Substitutions in a minibinder against an O-methyltransferase

The target is an O-methyltransferase from Actinomycetes.

Target sequence: MSCRTGTDTVPAGSHEQRTVESGEVMAKETTPRGGGVWAAADLLTPMAVRVAATLRLADHIAAGARTTEALAEAVGADRDALGRLLDHLVTAGVLSGTGPGAYDLTAMGRHLCEGAPEDMRAILDIEGALGHAELSLVHLLHTVRTGEAAFPQQYGVTFWDDLSSDDGRAESFDTLMGARLTAHSPAVAGAYPWGTLRHVVDVGGGDGTMLIAILQSHPDLRGTVVDLPGPVRRAEKAIAAAGLDHRADIAAGSFFDALPAGADGYLLSSILHNWDDASAARILRRCADAAQTTGRVLVVDYFGDRTVQTEGDLRMLGYFGGRQHTLEQLAELAGTVGLHTTSVTPAGRYSVVELRAVG

Starting binder sequence: MREITEDDKVNIKALADSTRFDSDIPSAVPSDEEIARFLKAFIERNGLTAEELDALIKIVIEENPGLSNSERYVYERLLKVLRENS

Here is the predicted structure of the unmutated complex.
Amino acid sequence: MSCRTGTDTVPAGSHEQRTVESGEVMAKETTPRGGGVWAAADLLTPMAVRVAATLRLADHIAAGARTTEALAEAVGADRDALGRLLDHLVTAGVLSGTGPGAYDLTAMGRHLCEGAPEDMRAILDIEGALGHAELSLVHLLHTVRTGEAAFPQQYGVTFWDDLSSDDGRAESFDTLMGARLTAHSPAVAGAYPWGTLRHVVDVGGGDGTMLIAILQSHPDLRGTVVDLPGPVRRAEKAIAAAGLDHRADIAAGSFFDALPAGADGYLLSSILHNWDDASAARILRRCADAAQTTGRVLVVDYFGDRTVQTEGDLRMLGYFGGRQHTLEQLAELAGTVGLHTTSVTPAGRYSVVELRAVG
Amino acid sequence: MREITEDDKVNIKALADSTRFDSDIPSAVPSDEEIARFLKAFIERNGLTAEELDALIKIVIEENPGLSNSERYVYERLLKVLRENS
């Protein structure tokens, strides 16, 4: 059920007498974003908001369940605990109080409805793939001390193994990521001159979405998806459904092992950032070995400005032990395996980085 | 020029936040072209003009002098894209 921006009911009564005046001095924007160290370190309000997203409280309120009792019944929650959470959400500005144990949505709270333009509910849902992973960041201290990912510290398995073991989180991940990959693969297919290649190997190509987009835009190109048995079976089906099985195929294998030789392009699309530098270098080594002196290694990824955009990189570290590389960092890493950058082609939010053997 | 409301400020903050979280895992920040589409949809959804949205974003920046560098970058980027596409 989607949340609609319904007309707020007139507040029947306000508990907030005079709090506006007493809180005004405390709410002045004299501090950095987040209101200083305490606000920046807060775990309570962010978690309360994530619980609200997970329980779909905003959608239930929009649908008419506006008391603690009605909401507790709707979501199967303990009434006392929920009531305390709801009161906190009022102080946080997510809800408004309309009477004792009675609530409505603020403008902020309406953004937690399913179908809101920014789609925040699904991302914040701690039972969804991304919300589940975000909880592992409570182990960032371990990560800082050791360089190891936080996710396995929290859950005992890697992010990818966890995803493969839970159908609900797998579906959540596919929903959150699938539309975005489909939206971005045409820009990649249109930006780089793939038509100068005869055969591209999509290393870690998953279900084949990126390779298929490239092949559909370049009719003389041949392609091979290399991935583990599960993903390549999905890629094989997708290739056939796209009518491409005459010039595309699959090869089951790990990209830590030898890759099919003889192609003139080895594509790493959104692969390297999942790995620490040692592992990423090993993957690049395998691509370089297979490409030899005449082939290209093609890295498709986001290369952002680390002076202002650090969140993605820190998440890669926490979730995977990985790194969201800058172009300089990628060039340094590629240099360790005898590759150098020969071109960088913008492709929407991504870039296509062409690497070739030195000398 | 319609009056800018507190709800407008909440809504533009949500858009700004989504351009930080709307990236894939592992996240890529939206391109300028994508941001332009988001701003156009925001204008239509909220009954604003481009000039009113420009004013709204500037008001949010001015009212929040404690923005971190990364937060300010997001709003300044929204302004830049808005102005380039008006």

All structures and effects on binding described here come from computation, not from laboratory measurement.

What does E71W, in helix 4 of the binder, do to the starting design?

Result: It is predicted to weaken binding. Neither glutamate nor tryptophan holds a steady contact with the target here, so local contacts do not explain the loss. The binder shifts, and its R45 loses a salt bridge to target E118. The starting sequence remains the working design.

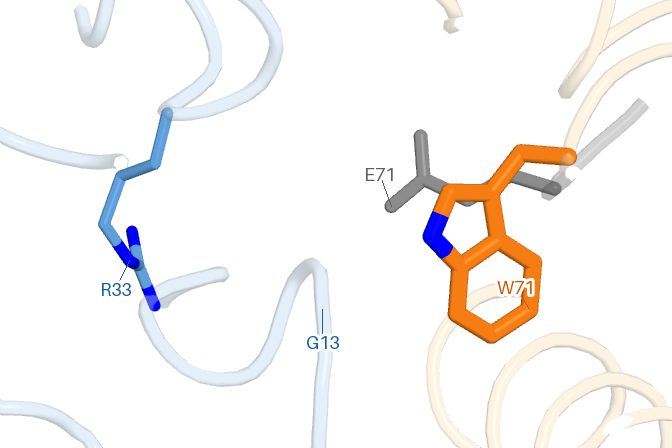
E71W is shown with the old side chain in gray, the new one in orange, and target G13 and R33 in blue. Here and below, any dashes link polar atoms that lie close in one sampled model; a bond that most other predictions lack is treated as absent in the text.

How does a candidate with F38K, in helix 2, compare?

Result: Predicted affinity increases. Phenylalanine has no stable partner on the target, whereas lysine forms a salt bridge with target E118, which probably accounts for the gain. Binder L15 also comes to rest against E118, and binder S18 hydrogen-bonds to it. F38K joins the working design.

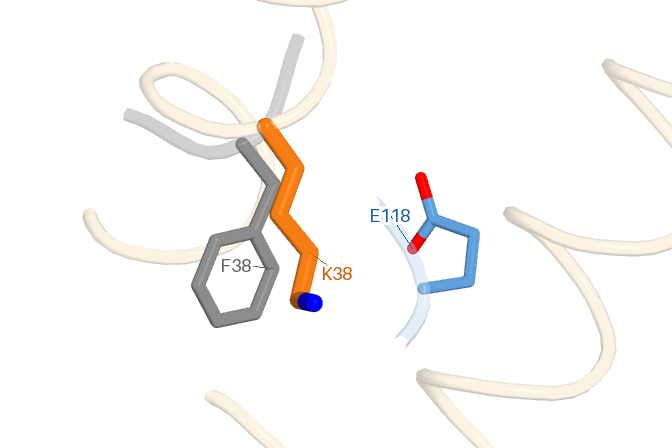
F38K is shown with target E118.

What follows when A14K in helix 1 is paired with E34D in helix 2?

Result: The pair is expected to reduce affinity sharply and is dropped. In the working design, A14 lies against target H111 and E34 forms a salt bridge with target R349. The candidate cannot be placed reliably on the target, so its contacts are unknown, and neither substitution can be singled out.

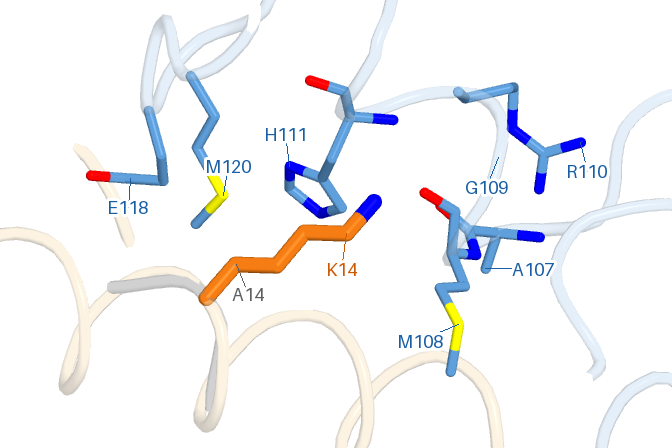
A14K, overlaid on the working design's pose, is shown with target residues including R110, H111, E118 and M120.

What happens with D7V in helix 1 and E34L in helix 2?

Result: Predicted affinity decreases greatly, and the working design stands. Binder D7 normally touches target A107 and pairs with target R110, while E34 pairs with target R349. No dependable binding arrangement emerges for the candidate. Hydrophobic side chains cannot form either salt bridge, a plausible reason for the loss.

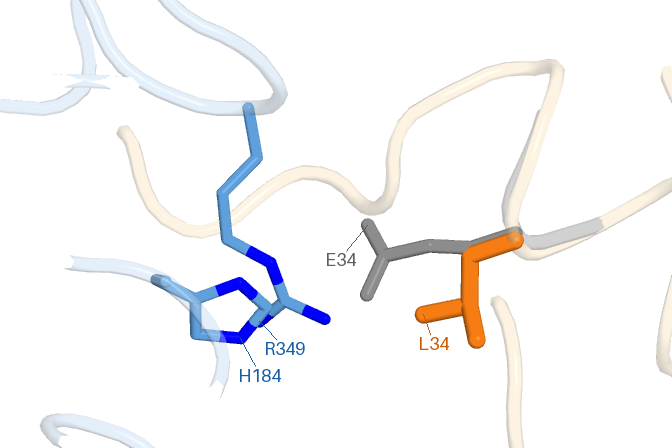
E34L, overlaid on the working design's pose, is shown with target H184 and R349.

How do A14F in helix 1 and S27F in the following loop fare together?

Result: They are predicted to diminish binding greatly and are not kept. F14 extends alanine's contact with target H111 to E118 and M120. F27 retains the backbone hydrogen bond to target Q324 and adds packing against R315, M316 and Y319. However, the binder shifts: its L15 and S18 lose their packing and hydrogen bond, respectively, with target E118, and its F21 leaves target R315. The added bulk may displace more useful contacts than it creates.

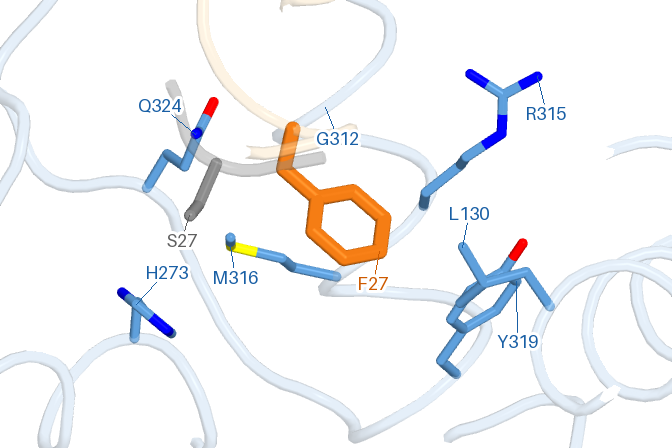
S27F is shown with target residues including R315, M316, Y319 and Q324.

What is the effect of D7L alone, in helix 1?

Result: This substitution is predicted to weaken binding severely, so D7 stays. Leucine only grazes target A107 and cannot replace the salt bridge to R110. The binder moves, losing its S18 and S27 hydrogen bonds to target E118 and Q324, and its S23 contact with target L176. Aspartate appears to anchor helix 1, which would also fit the candidate containing D7V.

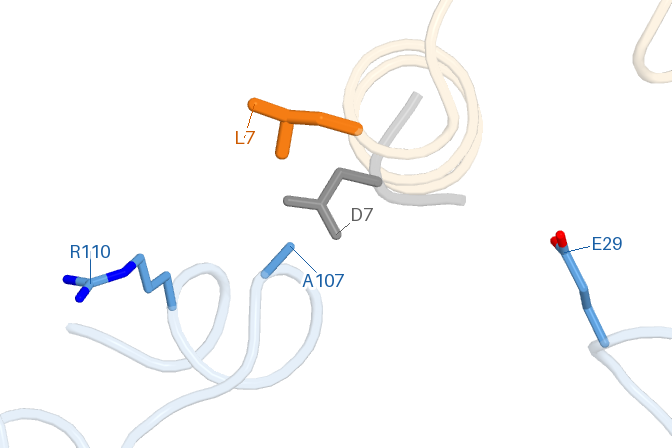
D7L is shown with target E29, A107 and R110.

What does A14F do on its own?

Result: Predicted affinity is essentially unchanged, and the substitution is not adopted. The ring again adds target E118 and M120 to the H111 contact, but E118 loses its packing with binder L15, its hydrogen bond with S18 and its salt bridge with R45. These changes may cancel out. The earlier pair's large loss therefore seems to require S27F, either alone or acting with F14.

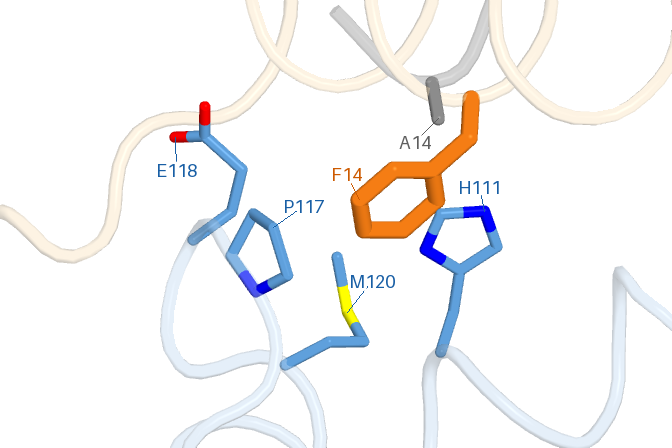
A14F is shown with target H111, P117, E118 and M120.

How does the working design respond to V10Q, in helix 1?

Result: The substitution is expected to reduce affinity, so V10 remains. Both side chains lie against target A107 and M108, but this nonpolar patch probably suits valine better than a polar amide. Elsewhere, binder S27 gains contact with target M316, while binder S23 loses contact with target L176.

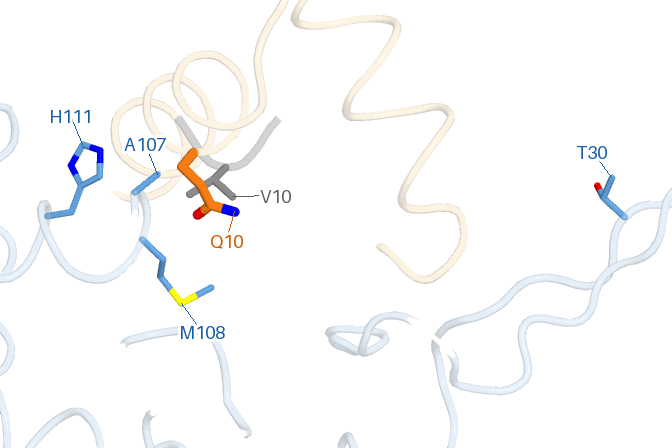
V10Q is shown with target T30, A107, M108 and H111.

What comes of combining D7Y and S18K, both in helix 1?

Result: Predicted affinity decreases steeply, and neither is retained. The candidate's placement is too uncertain to assign contacts. Tyrosine removes the charge that pairs D7 with target R110, and lysine replaces a small serine that hydrogen-bonds to target E118. Given D7L, losing aspartate could be enough, so the effect of S18K remains open.

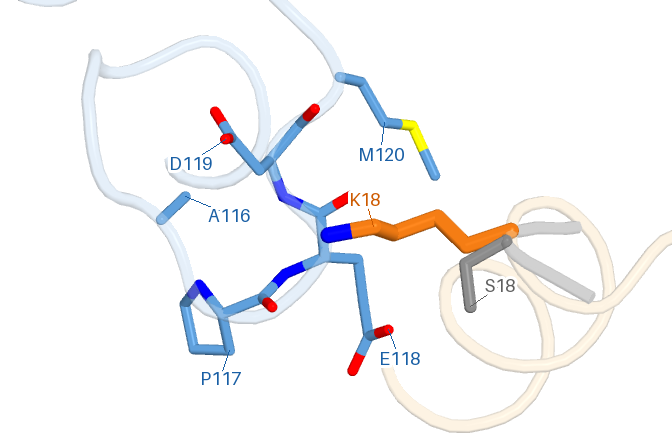
S18K, overlaid on the working design's pose, is shown with target residues A116 through M120.

What about R45P in helix 2 together with S70P in helix 4?

Result: These substitutions are predicted to diminish binding severely and are set aside. Binder R45 had rested on target P117 and paired with E118, while S70 only brushed target V308. The candidate has no trustworthy bound position. Proline lacks a backbone amide hydrogen and may disrupt either helix, besides removing the arginine's charge.

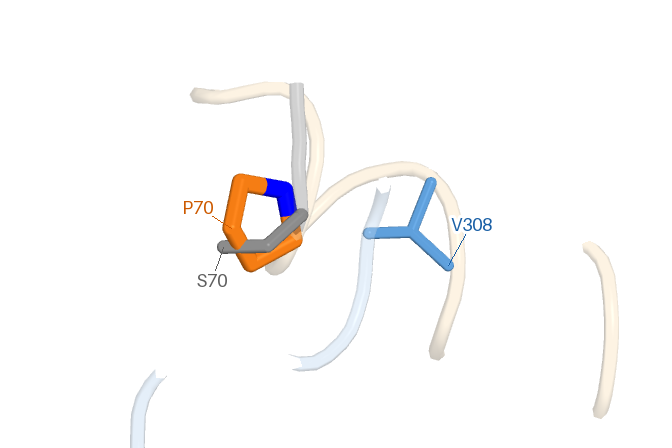
S70P is shown with target V308.

What does D22W, in helix 1, do?

Result: It is predicted to boost binding greatly. Aspartate's salt bridges to target R180 and R349 give way to tryptophan packing against target I123, L130, L176, M177 and R180. Covering this largely hydrophobic surface probably outweighs the lost charge pairs. As the binder shifts, its F21 gains target L130 and its S23 leaves L176. Binder D24 moves from target R180 and R349 to lie against the similarly negative E311. D22W enters the working design.

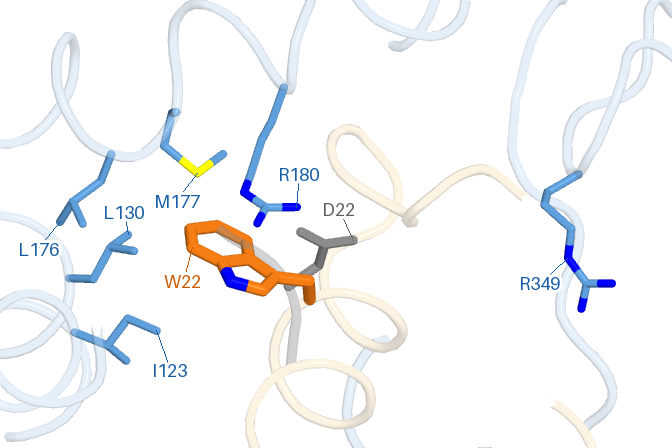
D22W is shown with target I123, L130, L176, M177, R180 and R349.

How does S70V, in helix 4, affect this working design?

Result: Predicted affinity stays about level, and S70 is retained. A hydrogen bond between the backbones of binder S70 and target V308 gives way to a glancing contact with that residue, suggesting that the bond contributes little.

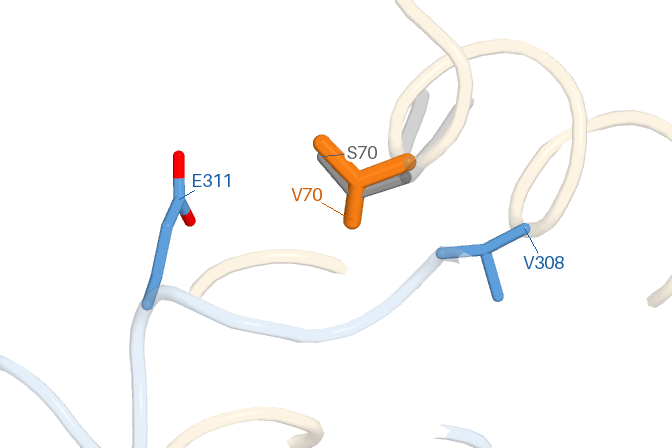
S70V is shown with target V308 and E311.

What happens when A14V and D24S, both in helix 1, are made together?

Result: The pair is predicted to strengthen binding, and both are carried forward. Valine keeps alanine's contact with target H111 and adds E118 and M120. Serine still touches target E311, though no longer G312, and hydrogen-bonds to R315. The binder shifts, bringing its D32 into a salt bridge with target R349, its K38 against target E118 and its S70 into a hydrogen bond with target E311. Fuller packing and relief of the repulsion between D24 and E311 may both help, but their shares cannot be separated.

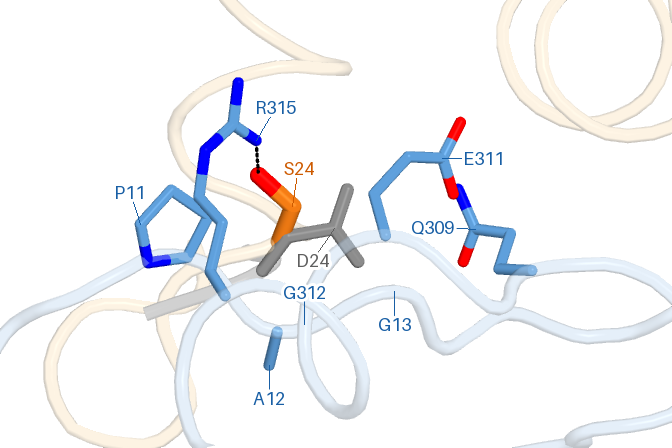
D24S is shown with target residues including Q309, E311, G312 and R315.

How does a candidate with N64Q in a loop and Y73T in helix 4 compare?

Result: Little change in affinity is expected, and neither substitution is adopted. Position 64 has no lasting target contact in either form. Threonine keeps tyrosine's contact with target V308 but loses Q309 and the hydrogen bond to R349. The binder shifts and its D32 also parts from R349, perhaps offset by new contacts of binder A28 with target M177 and binder S70 with target Q309.

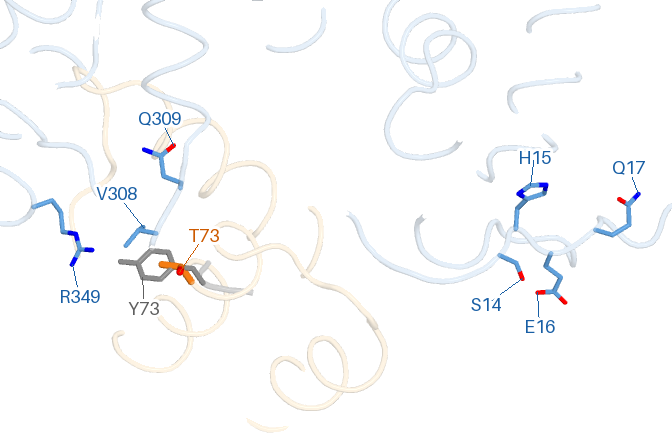
Y73T is shown with target residues including V308, Q309 and R349.

The best design overall carries A14V, D22W, D24S and F38K. Its interface is modelled with confidence, and it is predicted to bind far more strongly than the starting design.

Final binder sequence: MREITEDDKVNIKVLADSTRFWSSIPSAVPSDEEIARKLKAFIERNGLTAEELDALIKIVIEENPGLSNSERYVYERLLKVLRENS

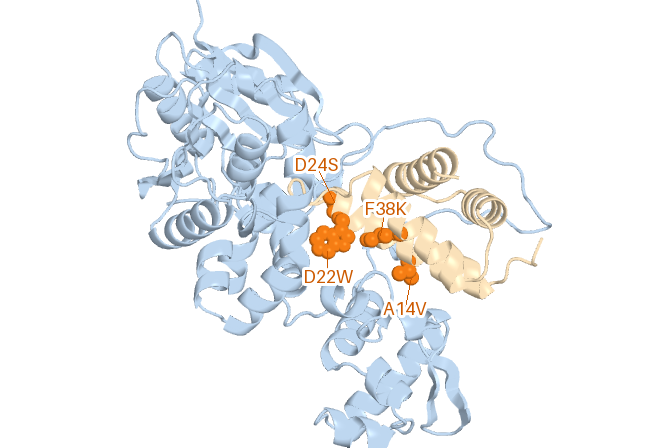
The final complex is shown with the target in pale blue, the binder in pale orange and the side chains that differ from the start as orange spheres.

Against this target, the predictions favor an interface carried largely by binder helix 1. Position 22 does best with a large aromatic side chain against the hydrophobic surface of target I123, L130, L176 and M177, with binder F21 alongside. Position 7 favors an acid facing target R110, and position 10 a nonpolar side chain on target A107 and M108. In helix 2, a positive charge at position 38 suits target E118, which also accepts a hydrogen bond from binder S18. Valine at 14 and a small, neutral, polar residue at 24 are favored as a pair.

Binder positions 64, 70 and 73 appear tolerant of some change. The predictions argue against removing the charge at 7, a polar amide at 10, tryptophan at 71 and probably a bulky ring at 27. Helical prolines, replacements for binder E34 (which pairs with target R180 in the final model) and an acid beside target E311 also call for caution, although that evidence comes only from paired substitutions.